The target is the sensor histidine kinase NatK-like C-terminal domain-containing protein from Staphylococcus.

Target sequence: MVPLKDSIQTNSFKINGIERLKIRELKGLLTTKIIQAQENKIRVSVEVPDEIDHISINMIDLSRMVGIILDNAIEASLEIEDPLIQIGFMKEENSVVIIIMNKCAKDIPKVHELFQESFSTKGNNRGLGLSTLKEISESKDNVLLDTVIENHYFIQKLEIINTNRKE

Starting binder, a nanobody numbered sequentially along its chain: EVQLVESGGGLVQPGGSLRLSCAASGRTSNVQAMGWFRQAPGKGRELVASISWYDGSTYYPDSVEGRFTISRDNAKRMVYLQMNSLRAEDTAVYYCAALAIYTLRDRTLYWGQGTQVTVSS

Co-folded model of the target and the binder:
Amino acid sequence: MVPLKDSIQTNSFKINGIERLKIRELKGLLTTKIIQAQENKIRVSVEVPDEIDHISINMIDLSRMVGIILDNAIEASLEIEDPLIQIGFMKEENSVVIIIMNKCAKDIPKVHELFQESFSTKGNNRGLGLSTLKEISESKDNVLLDTVIENHYFIQKLEIINTNRKE
Amino acid sequence: EVQLVESGGGLVQPGGSLRLSCAASGRTSNVQAMGWFRQAPGKGRELVASISWYDGSTYYPDSVEGRFTISRDNAKRMVYLQMNSLRAEDTAVYYCAALAIYTLRDRTLYWGQGTQVTVSS
């Protein structure tokens, strides 16, 4: 029987380069969320192609944004078969780009359903994460949050533009 | 913040046509859908058309299917509503709306100020 070996090899292959993330607090957050995801049978893929030892944002705000994004990716993944979360840290010329994407169920709410739902629940929109993620990302001139729903994936791209350097 | 500006409303006879336009500006990077809601006097606001920002897929409720067409121009950040075969019951204030998604649970609706459409003999 080979399924166990395949599972172990898949998991090992999908967590590549996390040691290149030289920011202790952020690595700790990722490790905690990866363990939480794996405890819920969610496959996790991590990619850090280049060494990252600095991101131009205070670590409390970054950890809050990344934590909220990961928590929502995990929550959304509890409802689907064979869930997958992919996490990437990409060092770009003038920024660090954090991409977190989760696999969506084939019957994931379509955009128009989210549209109608958002209207219907306007008065009950009390989630702390809702206010905090939007508030933090919009309060920083060098932070761009971009959200895309595409090809059965929910994709969040968090770009932190370097404030004083070209790389 | 997203700002939405509607235009194109007015008075039209039953059976006539109108084309509404909506210009979006500001921080539009998290906008996943745009659409049109309408509110008739004494009634609640209802969705009458929506369009996905990325793949262009559309939605219409039965009350307007086949008569209304939503379209977009990504380069101009514009959304249009072509309304054909207008009826008295289509009389309402029409609002452009944009749905920004930060997570599946963290969503914000932005609204324009509305444009009046009156269908009257």

Every structure and binding effect described here is a computed prediction, not a measurement.

## Mutant 1: Y102K

Binder Y102, in CDR3, rests against target L133, K134 and L145, hydrogen-bonds to E138, and uses its backbone to bond with Q156. What happens when lysine takes its place?

Result: Predicted affinity falls steeply from that of the starting design, which remains the running best. No reliable binding pose emerges. Lysine could in principle pair with E138, but it probably cannot replace the ring's broad packing surface.

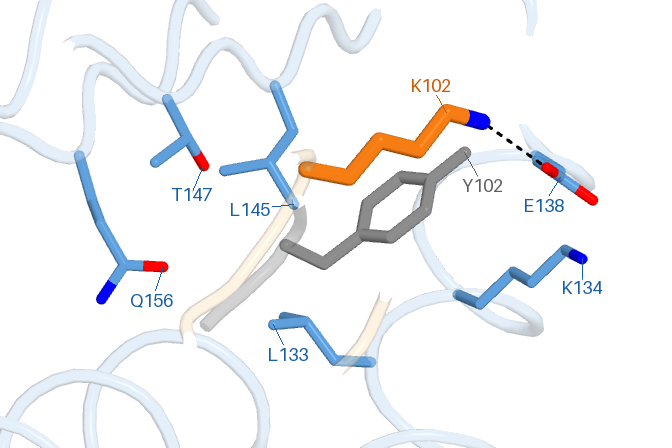
Y102K near target L133, K134, E138 and L145, with the old side chain gray, the new one orange and target residues blue. The close-ups each come from a single predicted structure, whose polar contacts are dashed; the text goes by what most predictions agree on, which may be fewer bonds.

## Mutant 2: I101H

Binder I101, also in CDR3, lies against target T147 and F154, and its backbone hydrogen-bonds to T147. How does histidine compare?

Result: The mutant ranks worse and is dropped. Its placement on the target is uncertain, but a flat, polar ring may suit this strand surface less well than a branched hydrocarbon.

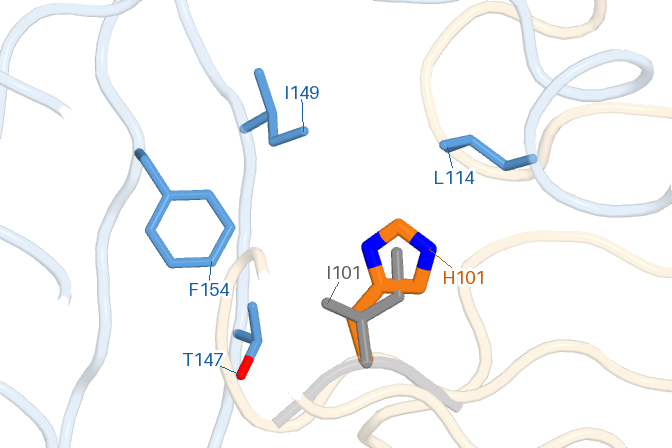
I101H with target L114, T147, I149 and F154.

## Mutant 3: L104R

In CDR3, binder L104 leans on target F154. What does a long, charged side chain do here?

Result: The ranking is essentially unchanged, and leucine stays. R104 touches target A76 instead of F154, while other contacts shift. Arginine's hydrocarbon stem may supply comparable packing.

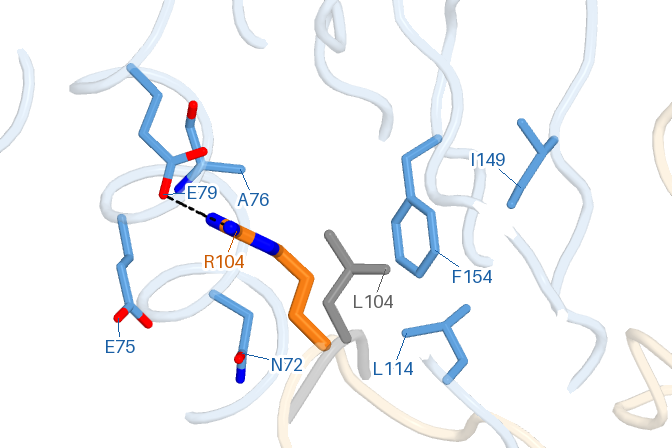
L104R with target N72, E75, A76 and F154.

## Mutant 4: R27H + Y54S + I101Y

Binder R27 in CDR1 touches target E138, Y54 in CDR2 touches V148, and I101 meets T147 and F154. How do these three changes fare together?

Result: The combination is strongly disfavored by the calculation and is discarded. The model cannot place it with confidence. A ring at 101 may again be a poor fit, but the other changes could be equally responsible.

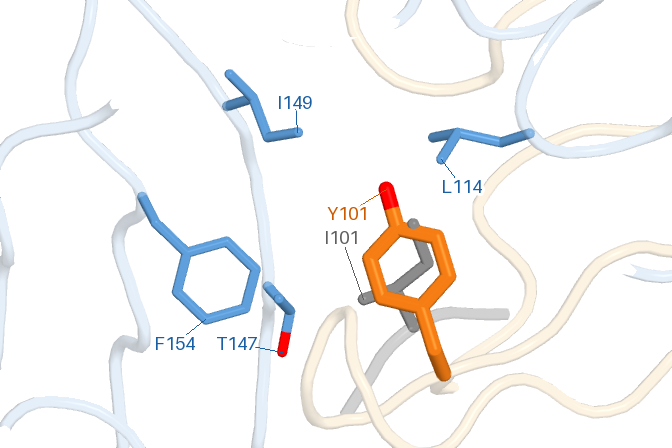
The I101Y change with target L114, T147, I149 and F154.

## Mutant 5: N30L

Binder N30, in CDR1, hydrogen-bonds to the backbone of target L145 and T147 and to the T147 side chain, and also presses on L145. What follows from a nonpolar residue of similar size?

Result: N30L is inferior by the score, so asparagine stays. There is no dependable pose to inspect. Leucine's side chain cannot hydrogen-bond, which likely leaves polar groups on the target strand without partners.

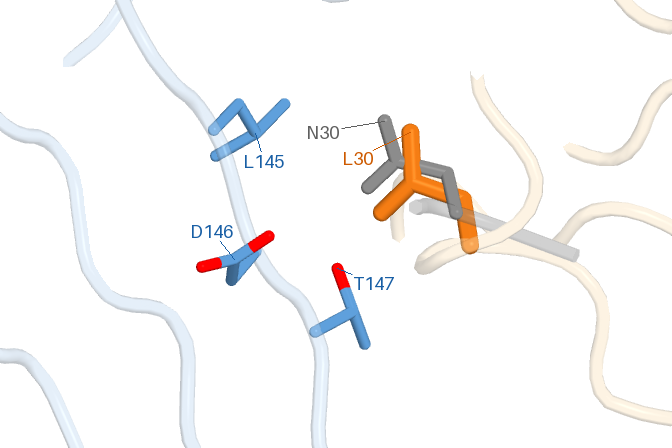
N30L beside target L145, D146 and T147.

## Mutant 6: Y102S

Binder Y102 contacts target L133, K134, L145, E138 and Q156. Serine has a hydroxyl but no ring. How does it compare?

Result: It ranks far worse and is set aside, with no convincing pose. Serine is probably too short either to reach E138 or to cover the surface under the ring.

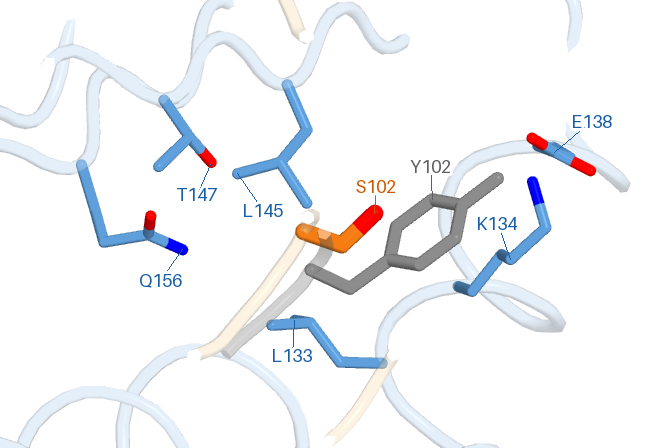
Y102S with target L133, K134, E138, L145 and Q156.

## Mutant 7: N30Q

The amide of binder N30 bonds to the target strand at L145 and T147. What if it sits one carbon farther out?

Result: Predicted affinity holds about level, and the running best is unchanged. Q30 still packs against L145 and bonds to its backbone and to T147, though the bond to the T147 backbone disappears. Alongside N30L, this suggests that hydrogen bonding matters more here than exact length.

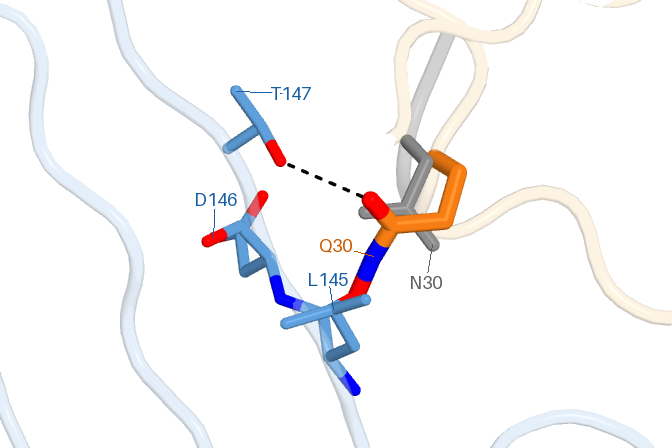
N30Q beside target L145, D146 and T147.

## Mutant 8: L109V

Binder L109, late in CDR3, sits against target F115, S118 and F119. What is the effect of shortening it?

Result: The calculation barely distinguishes the two, and leucine is retained. V109 keeps F115 and S118 but no longer reaches F119, so that contact seems to contribute little.

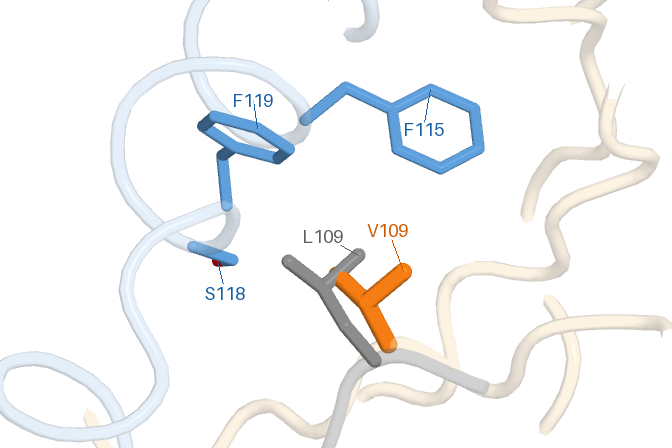
L109V with target F115, S118 and F119.

## Mutant 9: A97S

Binder A97, at the base of CDR3, touches target F115. What does adding a hydroxyl do?

Result: The mutant ranks about the same and is not adopted. S97 only grazes F115, while binder S52 picks up target V111. The alanine contact may be minor, or its weakening may be offset elsewhere.

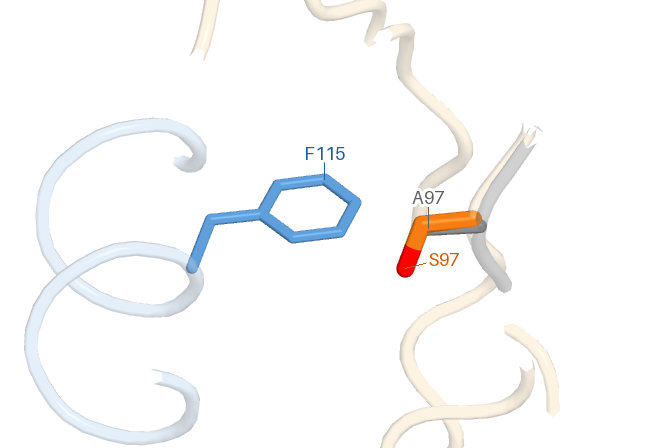
A97S beside target F115.

## Mutant 10: S29G

Binder S29, in CDR1, hydrogen-bonds to the backbone of target L145. How does the design respond to removing this side chain?

Result: Predicted affinity rises, and S29G becomes the running best. G29 forms a main-chain hydrogen bond with the backbone of target T147. Binder E1 gains a salt bridge to target K134, and binder R27 bonds to the backbone of target S137. Glycine's small size and flexibility plausibly let CDR1 settle closer to the strand.

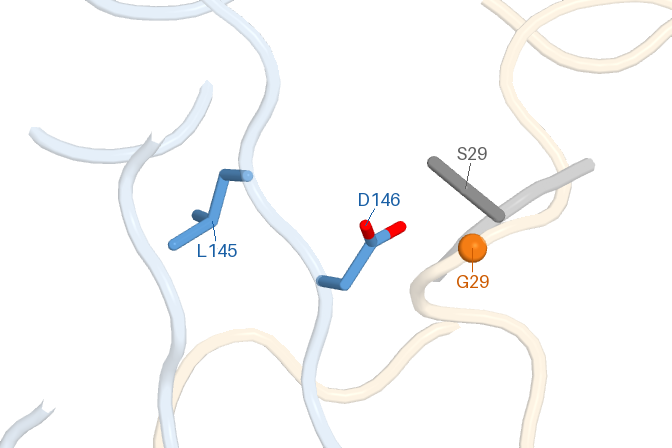
S29G beside target L145 and D146.

## Mutant 11: R107S

In the running best, binder R107 of CDR3 forms a salt bridge with target E117 and a hydrogen bond with S118. What does serine do in its place?

Result: The change is disfavored by the calculation, and arginine stays. S107 preserves the bond to S118 but loses the salt bridge, a likely source of the penalty.

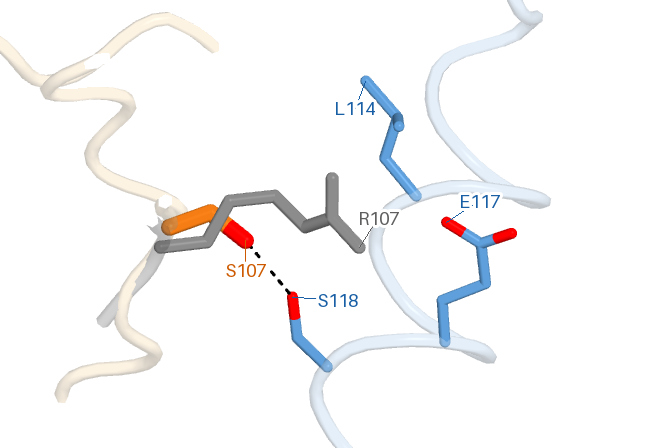
R107S with target L114, E117 and S118.

## Mutant 12: Y102A

Binder Y102 now lies against target K134 and still bonds to E138 and, through its backbone, to Q156. What happens with only a methyl group there?

Result: Predicted affinity drops sharply, and the change is rejected. As with lysine and serine, no trustworthy pose is found. Charged, small polar and small nonpolar replacements all fare badly, which points to a need for the aromatic side chain.

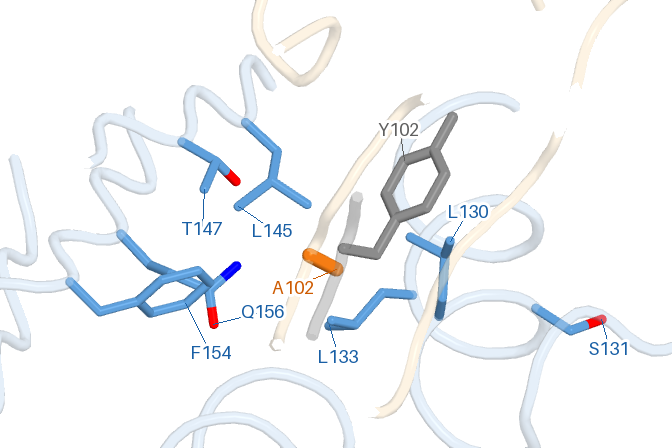
Y102A with target L130, L133, L145 and Q156.

## Mutant 13: A33E + S52D + A97I

Binder A33 in CDR1 touches target V111 and F115, S52 in CDR2 touches V111, and A97 touches F115. What comes of introducing two acids and a larger hydrophobic residue?

Result: This mutant is superior by the score, and all three changes enter the running best. E33 packs against target K110 and V111 and bonds to the V111 backbone. D52 forms a salt bridge with K110, while I97 only brushes V111. Binder framework residues F37 and R45 let go of target F119. Placing negative charge around K110 is a plausible explanation, though no single change can be credited.

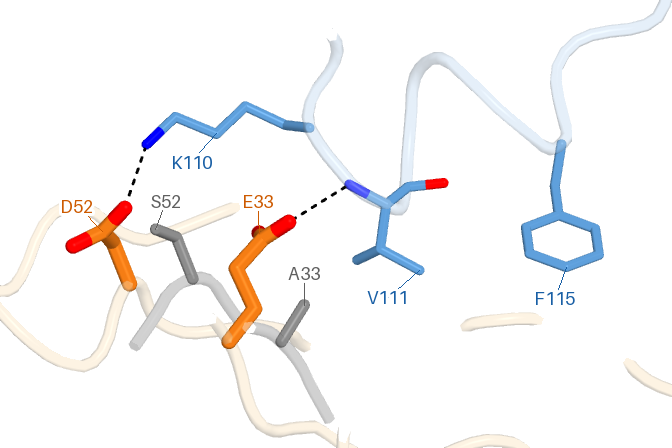
A33E + S52D with target K110, V111 and F115.

## Mutant 14: L104P

Binder L104 now nestles against target A76, I108 and F154, and its backbone hydrogen-bonds to N72. How does proline fare?

Result: It ranks much worse, so leucine remains. P104 touches N72 and F154, but the hydrogen bond and the A76 and I108 contacts are gone, and binder R105 loses its packing on target E75. Unlike leucine and the tolerated arginine, proline lacks a backbone NH and restricts the loop's shape, which probably explains the difference.

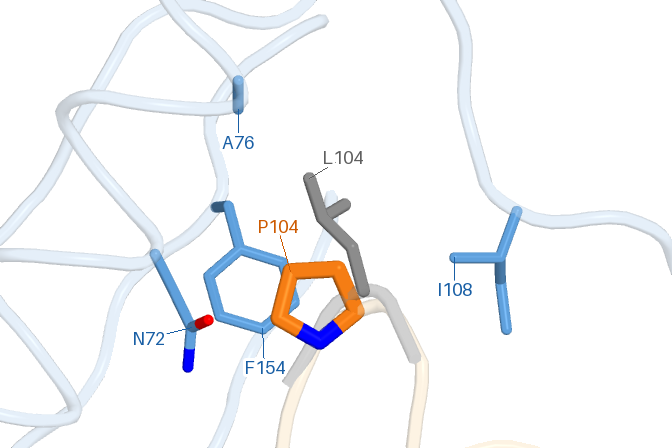
L104P with target N72, A76, I108 and F154.

## Mutant 15: E33A + D52N + Y102W

Binder E33 meets target K110 and V111, and D52 pairs with K110. Binder Y102 rests on target K134, its backbone bonded to Q156. What if both acids go and the ring grows?

Result: Predicted affinity falls, and none of these changes is kept. A33 returns to V111 and F115, while N52 loses the salt bridge and scarcely reaches V111. W102 spreads over L133, K134, E138 and L145 and keeps the Q156 bond. Losing the K110 interactions may outweigh that wider packing, but tryptophan's own effect is not isolated.

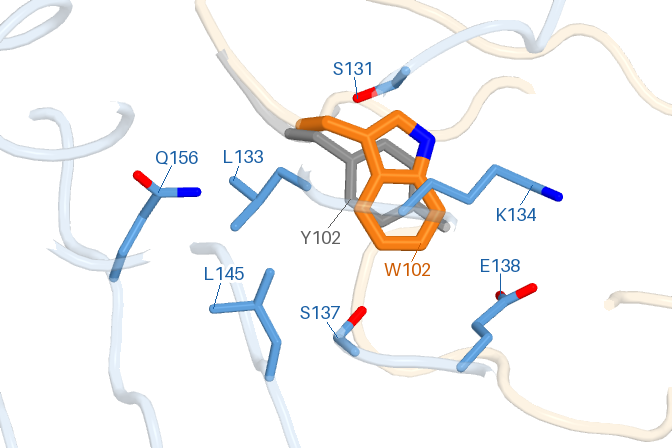
The Y102W change with target L133, K134, E138 and L145.

## Mutant 16: I51G

Binder I51, in CDR2, has no lasting contact with the target. What does glycine do here?

Result: The calculation favors I51G, making it the running best. G51 has no persistent target contact either, so the contacts do not explain the gain. An indirect effect on the loop carrying binder D52 is possible but untested.

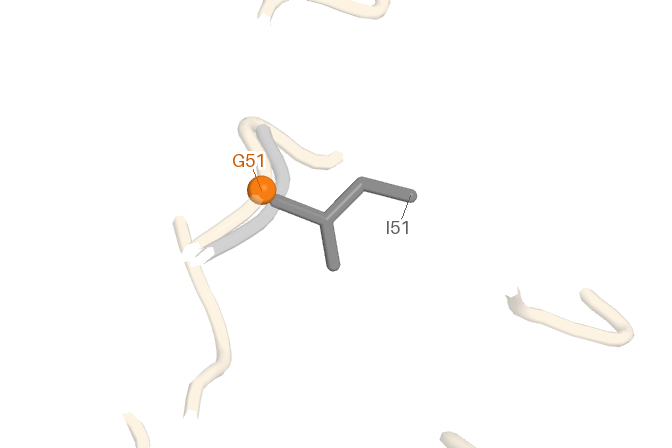
I51G, with no target residue close enough to be drawn.

## Mutant 17: G29L

The backbone of binder G29 hydrogen-bonds to that of target T147. What is the effect of adding a hydrophobic side chain?

Result: G29L is far inferior by the score, and glycine is kept. L29 touches target D146, but the backbone bond vanishes, and binder N30, Q32 and Y54 lose their packing on target T147, I149 and E150, respectively. Glycine outranks both serine and leucine, suggesting that a side chain here holds CDR1 off the strand.

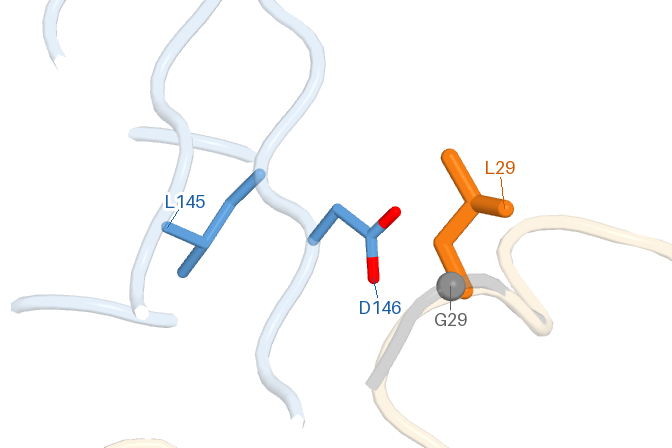
G29L beside target L145 and D146.

## What this target wants

The best design overall is mutant 16, carrying S29G + A33E + I51G + S52D + A97I. It ranks far better than the start, and its interface is predicted with confidence.

Final sequence: EVQLVESGGGLVQPGGSLRLSCAASGRTGNVQEMGWFRQAPGKGRELVASGDWYDGSTYYPDSVEGRFTISRDNAKRMVYLQMNSLRAEDTAVYYCIALAIYTLRDRTLYWGQGTQVTVSS

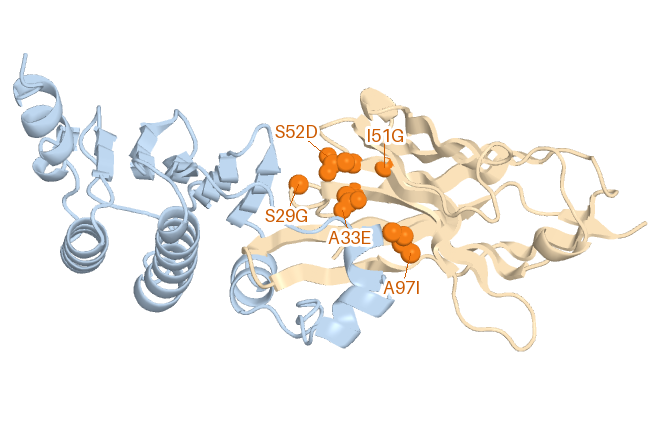
The whole final complex, with the target pale blue, the binder pale orange and side chains that differ from the start as orange spheres.

In CDR3, the predictions favor tyrosine at binder position 102, against target K134 and E138; lysine, serine and alanine are all costly, and tryptophan is unresolved. They prefer isoleucine to histidine at 101, beside target I149 and F154. At 104, near target N72 and A76, they accept leucine or arginine but not proline. Arginine outranks serine at 107, although in the final model it bonds to the backbone of target R126 and G127 instead of pairing with E117.

In CDR1, the predictions favor a close, polar fit to the target strand from L145 to T147: glycine at binder position 29 and an amide at 30, with leucine to be avoided at both. Around target K110 and V111, they favor the acidic binder pair E33 and D52, tested only in combination with other changes. Serine at 97 and valine at 109 make little difference where tried, and glycine at 51 is favored for reasons the contacts leave open.